A glutamate lay on a strand of the site, its negative charge set just beyond a run of valine, isoleucine and leucine side chains. It belonged to Fucolectin-5-like, a protein from oysters (Ostreidae), represented here by what may be a single domain. The binder was an 89-residue miniprotein. All structures and binding effects described here were computed, and none was measured.

Target sequence: SEREKCGCCYNKELVKLRRITSIAVGKSADQSTTFDGYFARFAVDGLRNTDVTQRSCTHTSFGDFKPWWRVDLRAIYSVLAVRMLNRGMDSFGIDQSGRLHDVTITVETNEHQTKNCGFFVGPGRLAELVIVECSPNSVGRYVRISKNSEFLTLCEVDVLVEGV

Starting binder sequence: MIEEFLEIPDYDPDEKGNKAIFKDENGNYRLQKKVIKRLFEKKGLEYEILADSVQKTEKGKLRAPVALKFKDEESAKKFKEAFIDFLNQ

Co-folded model of the target and the binder:
Amino acid sequence: SEREKCGCCYNKELVKLRRITSIAVGKSADQSTTFDGYFARFAVDGLRNTDVTQRSCTHTSFGDFKPWWRVDLRAIYSVLAVRMLNRGMDSFGIDQSGRLHDVTITVETNEHQTKNCGFFVGPGRLAELVIVECSPNSVGRYVRISKNSEFLTLCEVDVLVEGV
Amino acid sequence: MIEEFLEIPDYDPDEKGNKAIFKDENGNYRLQKKVIKRLFEKKGLEYEILADSVQKTEKGKLRAPVALKFKDEESAKKFKEAFIDFLNQ
Repeated sequence: SEREKCGCCYNKELVKLRRITSIAVGKSADQSTTFDGYFARFAVDGLRNTDVTQRSCTHTSFGDFKPWWRVDLRAIYSVLAVRMLNRGMDSFGIDQSGRLHDVTITVETNEHQTKNCGFFVGPGRLAELVIVECSPNSVGRYVRISKNSEFLTLCEVDVLVEGV
Repeated sequence: MIEEFLEIPDYDPDEKGNKAIFKDENGNYRLQKKVIKRLFEKKGLEYEILADSVQKTEKGKLRAPVALKFKDEESAKKFKEAFIDFLNQ
């Protein structure tokens, strides 16, 4: 039929269930700038509170228009996906969840060898748990999350690899 | 409980707007979760949509990866089989 000729029928290659496990909790992290003590490690401490005022989320500084956050996984991994927990409503009742948009994720062996994992279009929603699938061969020791606009806030980051 | 990863293709089986990826009222791309839930109205399928996003490929095509949560291996296998069967109708 026309569907078979054009390859437009769905097949099992489009539906892949793969066991995943998270490896970032407890690892070392840094970020480009740090606003008011909202340290990079808050994204990998296992605390999933999305109220930024509870000191469970990272936050980069004013004037940083190319913010990044990075975790050192301590070993080389084939990274399947990166999952980001977005901020919720803050204590002032202001919705700033939309700041998470057009986000680039890379996987790095060192400062000079990077692989493009994926790109989140966004914008994020309040307390949204966002997943980005990495392109094939996203092998490295570091995962970097970056964007080209002010303020990067991450309440938790999961680095997902294929589980056993 | 187990977590598994599923990529939802950007599928539009007709012109009536039953797309997995849509633009919301603010012009932002979102995953239409009710399309997924409609697929699994059959009794006996147990799952939770844990996380999702809309992302672009290097060539600019939109994709919607989804993380699913299942109580056990059997639930995950039943889900995959039902979803593949629906997509291949």

That glutamate was the target's E133. In the starting model, the binder's first strand paired with the backbone of target R18 and I20, its D52 paired with target L129, and its second helix lay against target V15 and L17. Each step applied swaps to the parent sequence, the best design up to that point, and was judged against it.

The first step combined F5→E and K80→I. Binder F5 had rested against target I20, I131 and E133, and binder K80 against target L17. The pair was predicted to weaken binding and was discarded. No reliable pose emerged. A carboxylate would plausibly suit neither the isoleucines nor the acidic E133, although the two effects could not be separated.

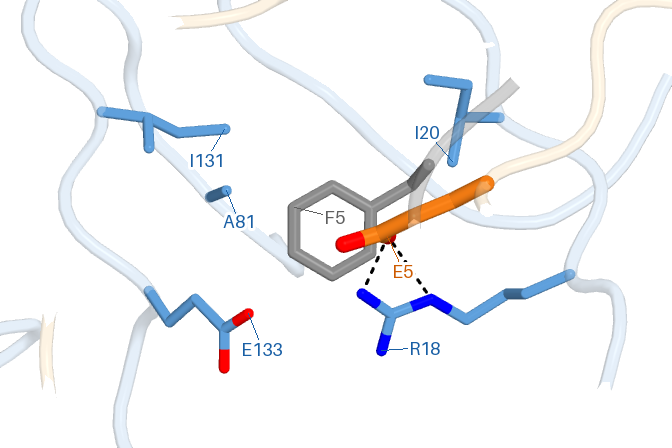
F5→E near target R18, I20, A81, I131 and E133, with the old side chain gray, the new one orange and target residues blue. Only one of the repeated predictions is pictured each time, with dashes for its possible hydrogen bonds; a bond that most other predictions lack is treated as absent in the text.

L6→I altered a first-strand residue that touched target L17. It was predicted to be tolerated, but was not adopted. Isoleucine preserves the size and hydrophobicity of leucine, yet the binder's placement was uncertain, so this was weak evidence that the two were interchangeable.

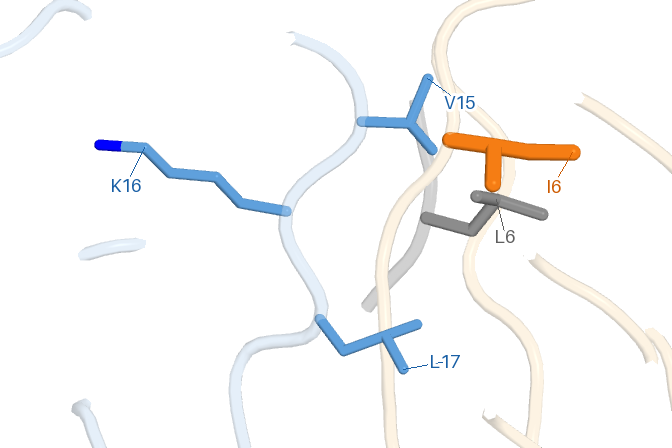
L6→I beside target V15, K16 and L17.

K80→W was tried alone, replacing the helix lysine that lay against target L17. The variant was a poorer predicted binder and was dropped. The model gave no dependable arrangement to inspect; the rigid indole may have been too bulky for the space.

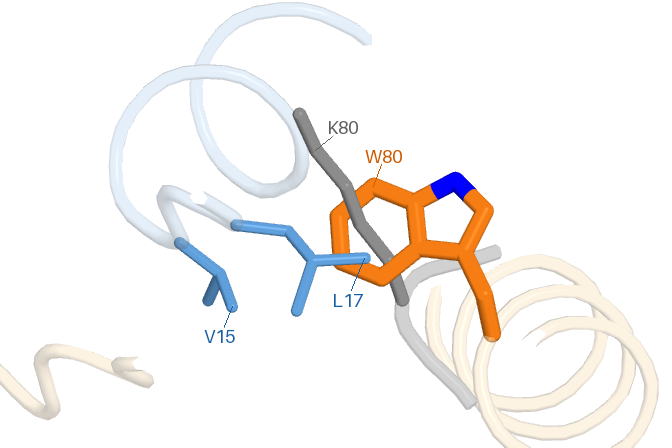
K80→W with target V15 and L17.

L68→F enlarged a residue of the sixth strand that only grazed target L17. Predicted binding was essentially unchanged, and the parent sequence stood. The ring made no lasting target contact. Binder F5 reached target A81 but lost its backbone hydrogen bond to R18, suggesting a rearrangement without net benefit.

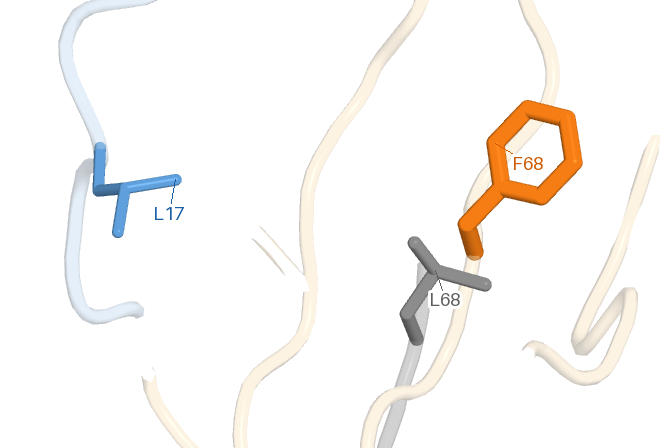
L68→F near target L17.

E4→F replaced a glutamate lying against target L17 and R18. This swap was predicted to strengthen binding greatly, and the variant became the parent sequence. The ring covered target L17, R18 and R19, while binder E7 gained a backbone hydrogen bond to target K16 and a salt bridge to R18. Despite its positive tip, arginine has a hydrocarbon stem, and this basic stretch probably offered a good surface for an aromatic ring.

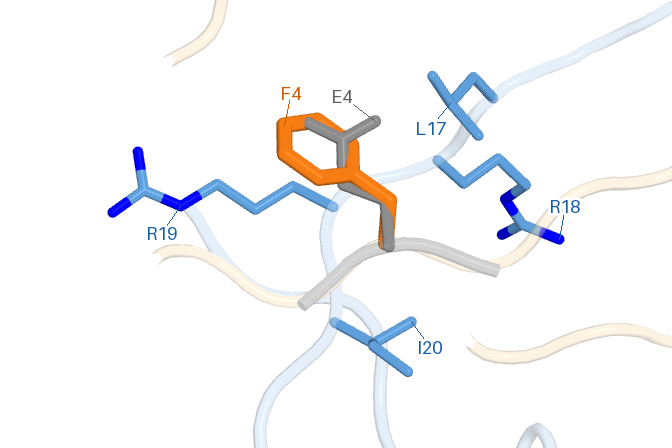
E4→F against target L17, R18, R19 and I20.

P9→V and N88→D came together. In the new parent, binder P9 touched target Y10 and L14, and binder N88 lay against Y10 and hydrogen-bonded to its backbone. The combination was predicted to be severely damaging and was rejected. V9 kept only L14, and D88 had no stable partner. Aspartate lacks asparagine's side-chain hydrogen-bond donor, and losing the hold on Y10 from both positions was a likely cause.

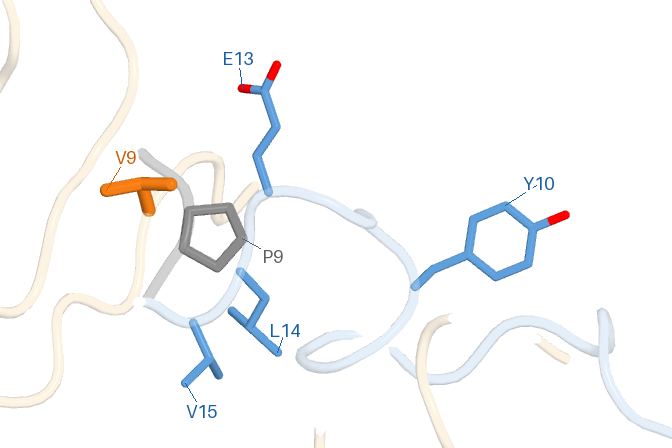
P9→V beside target Y10, E13, L14 and V15.

L87→K and N88→Q changed adjacent helix residues, both in contact with target Y10. The result was a much poorer predicted binder, and neither swap was kept. The pose shifted, with K87 merely brushing target K12 and Q88 holding no consistent contact. Binder Y11 and L39 met Y10 instead, apparently without compensating for the lost leucine packing and asparagine hydrogen bond.

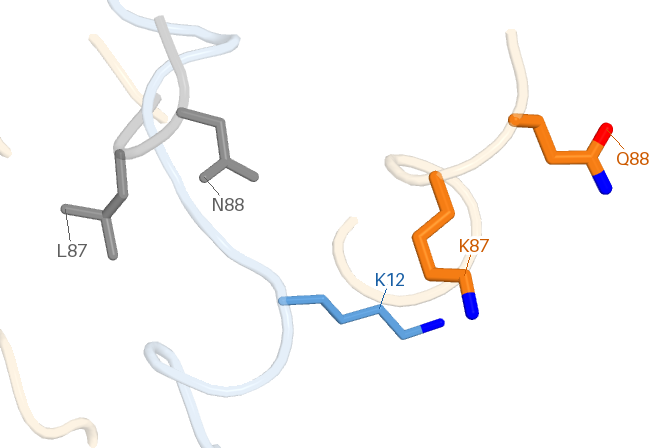
L87→K and N88→Q near target K12, with the old binder superimposed on the new pose.

The next step paired A51→N with Q55→E. Binder A51 touched target I131, while Q55 touched target V132 and hydrogen-bonded to the backbone of E133. The swaps were predicted to be tolerated, leaving the parent in place. N51 still met I131, and E55 kept the hydrogen bond, though it brought a like charge near E133. Preserving those contacts may have been sufficient.

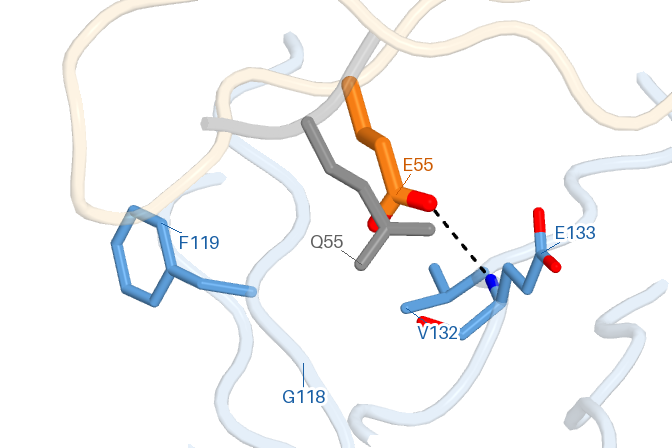
Q55→E with target G118, F119, V132 and E133.

I49→E and Q55→V altered, respectively, a residue with no regular target contact and the same glutamine beside target V132 and E133. They made little difference to predicted binding and were not retained. E49 formed a salt bridge with target R48 and touched L129, whereas V55 disengaged. A gain at one position may have offset a loss at the other.

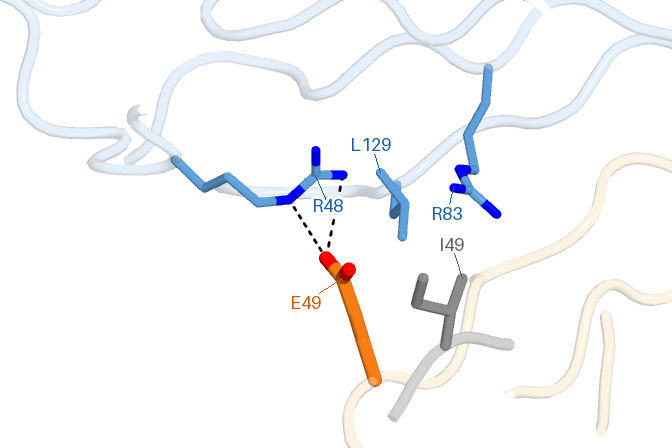
I49→E near target R48, R83 and L129.

L6→T accompanied E15→K. Binder L6 lay against target L17, and binder E15 sat in a loop without a steady partner. The variant was a comparable predicted binder, so the parent was unchanged. T6 kept L17 and hydrogen-bonded to the backbone of target K16, while K15 remained unengaged. Binder E7 lost its bonds to target K16 and R18, which suggested they were dispensable or replaceable.

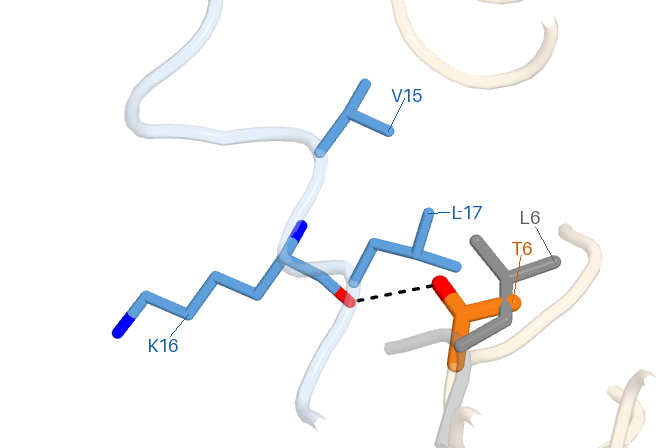
L6→T alongside target V15, K16 and L17.

E15→G was then combined with L87→I, changing that same loop residue and the leucine against target Y10. This was predicted to weaken binding and was set aside. G15 made no persistent contact, I87 met target V15 instead of Y10, and binder P9 also lost Y10. Poorer coverage of the tyrosine was a plausible cause, though glycine might also have loosened the loop.

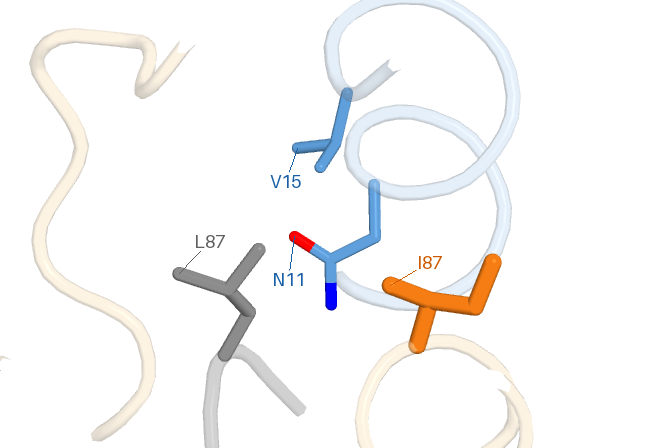
L87→I near target N11 and V15, with the old binder overlaid on the new pose.

Y11→M and K80→Y followed. Binder Y11 had no settled target contact; binder K80 touched target K12 and L17 and hydrogen-bonded to the backbones of K12 and V15. The pair was predicted to be advantageous, and both swaps entered the parent sequence. Y80 spread across target K12, V15, K16 and L17 and kept the bond to V15. Binder E81 gained a salt bridge to K12, although E7 lost its own to target R18. Since M11 stayed unengaged, tyrosine was the likelier contributor, but it was not isolated. Smaller than tryptophan and, unlike isoleucine, able to hydrogen-bond through its side chain, it may have fitted better, although those residues were tried in an earlier parent.

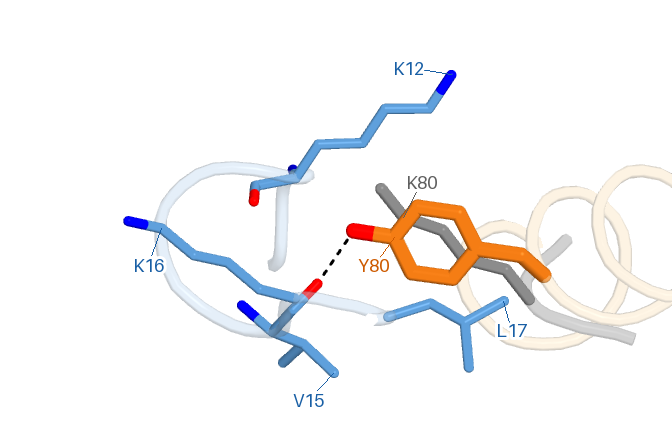
K80→Y against target K12, V15, K16 and L17.

E7→Q and L50→I were made together. Binder E7 now sat near the like charge of target E133, and L50 lightly contacted target L129. The variant was a better predicted binder and became the parent sequence. Q7 hydrogen-bonded to E133, while I50 only skimmed target R83 and L129. Exchanging repulsion for a hydrogen bond was the most natural explanation, though a contribution from I50 could not be excluded.

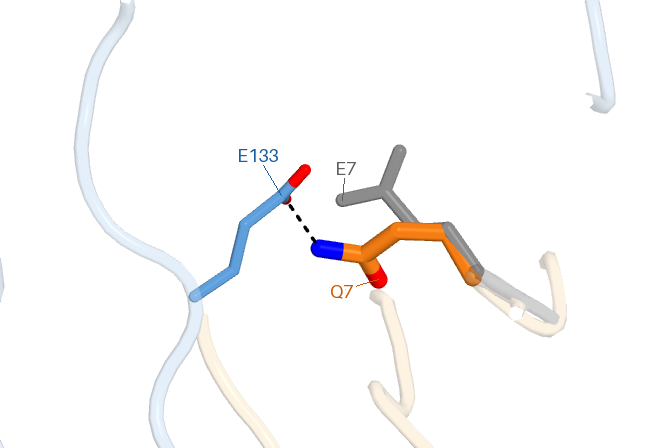
E7→Q beside target E133.

F5→L was coupled with P65→V. Binder F5 contacted target I20, L80, A81, I131 and E133, and P65 only just reached the latter two. The pair was predicted to be tolerated but was not carried forward. L5 kept I20, L80 and the backbone bond to target R18, while V65 settled against I131 and E133. Valine seemed to occupy surface vacated by the ring, although binder R30 lost contact with target P123 and R125.

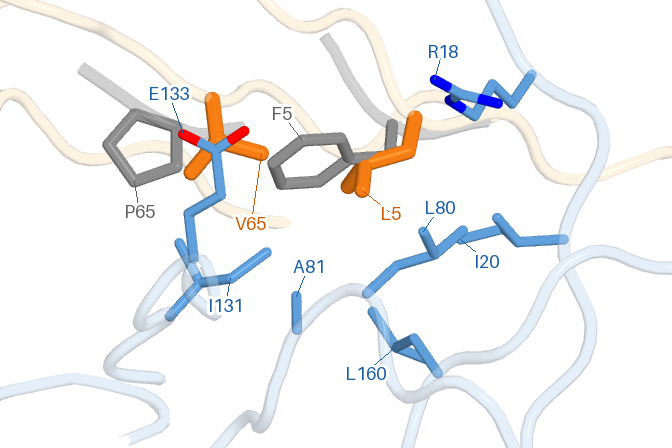
F5→L and P65→V among target R18, I20, L80, A81, I131, E133 and L160.

P65→V was also made alone, replacing the proline at the fringe of target I131 and E133. In this setting it was predicted to weaken binding, and proline stayed. V65 met E133, binder F5 lost that contact, and R30 again left target P123 and R125. Because the R30 loss had been tolerated alongside L5, competition between valine and the larger F5 was the likelier explanation.

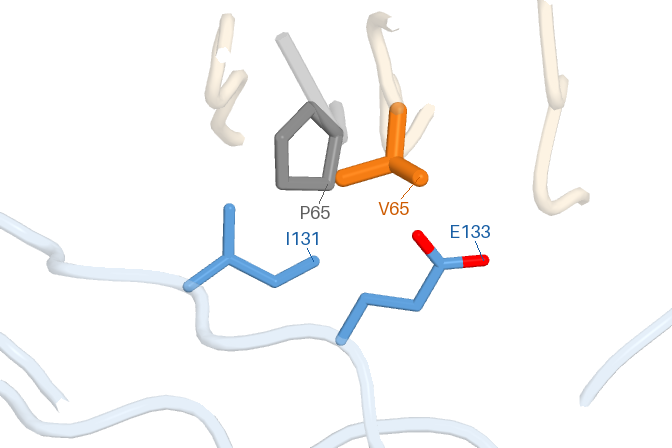
P65→V with target I131 and E133.

F4→Y and A51→F enlarged the ring over target L17, R18 and R19 and the alanine that now touched target R83, L129 and I131. Together they were predicted to be highly damaging and were abandoned. Y4 kept the same partners, but F51 made only glancing contact, and binder D52 lost its backbone hydrogen bonds to target L129 and I131. Bulk at position 51 probably pried the strands apart, though the added hydroxyl at position 4 was not tested separately.

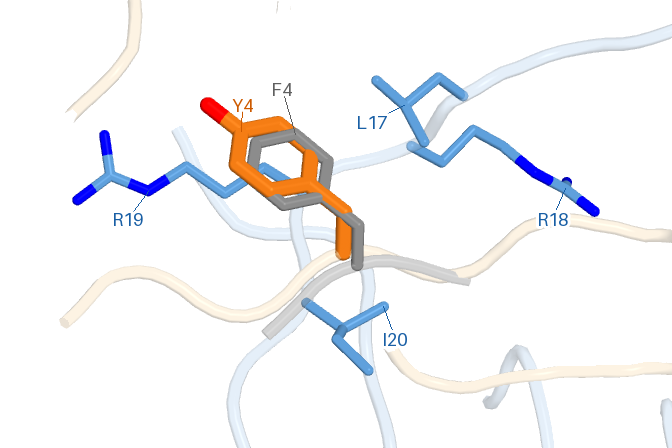
F4→Y over target L17, R18, R19 and I20.

A51→S added a hydroxyl to the same alanine beside target R83, L129 and I131. It yielded a poorer predicted binder and was not kept. S51 retained I131 and hydrogen-bonded to the backbone of L129, while binder D52 lost its own bond there. Serine may have competed with the strand pairing. Polarity alone seemed an insufficient explanation, since asparagine had been tolerated, albeit with Q55→E in an earlier parent.

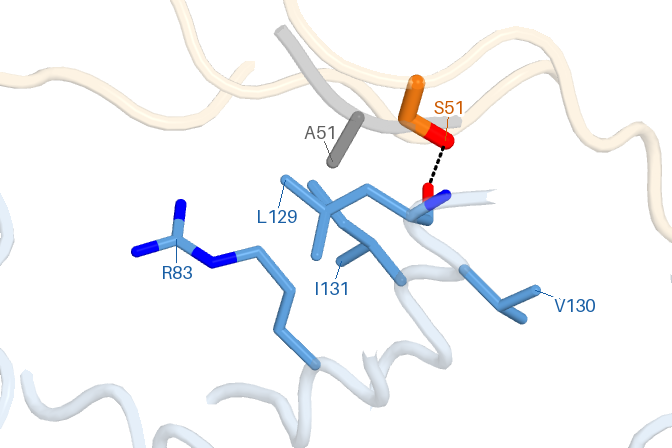
A51→S near target R83, L129, V130 and I131.

The best design carried E4→F, E7→Q, Y11→M, L50→I and K80→Y. It was a far better predicted binder than the starting sequence, with a confidently modelled interface.

Final binder sequence: MIEFFLQIPDMDPDEKGNKAIFKDENGNYRLQKKVIKRLFEKKGLEYEIIADSVQKTEKGKLRAPVALKFKDEESAKKFYEAFIDFLNQ

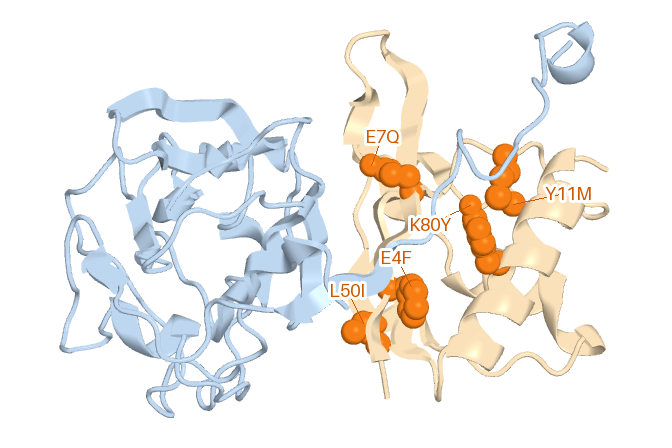
The whole final complex, with the target pale blue, the binder pale orange and side chains that differ from the start shown as orange spheres.

Overall, the predictions favored a binder that paired with the target backbone at R18 and I20 and at L129 and I131, and covered the neighboring surface with well-fitted side chains. The clearest preference was for phenylalanine at binder position 4, across target L17 to R19. Position 5 appeared to need a hydrophobic residue facing target I20, and position 51 was best left as alanine beside the paired strands. On evidence from combined swaps, the models also favored a neutral amide at position 7 facing target E133, tyrosine at position 80 along the target's K12 to L17 loop, and retention of binder P9, L87 and N88 around target Y10. Binder positions 6 and 55 seemed more permissive. The predictions argued against tryptophan at 80, serine at 51, valine at 65 while F5 was present and, less directly, an acid at 5, a large ring at 51, or swaps that loosened the hold on target Y10.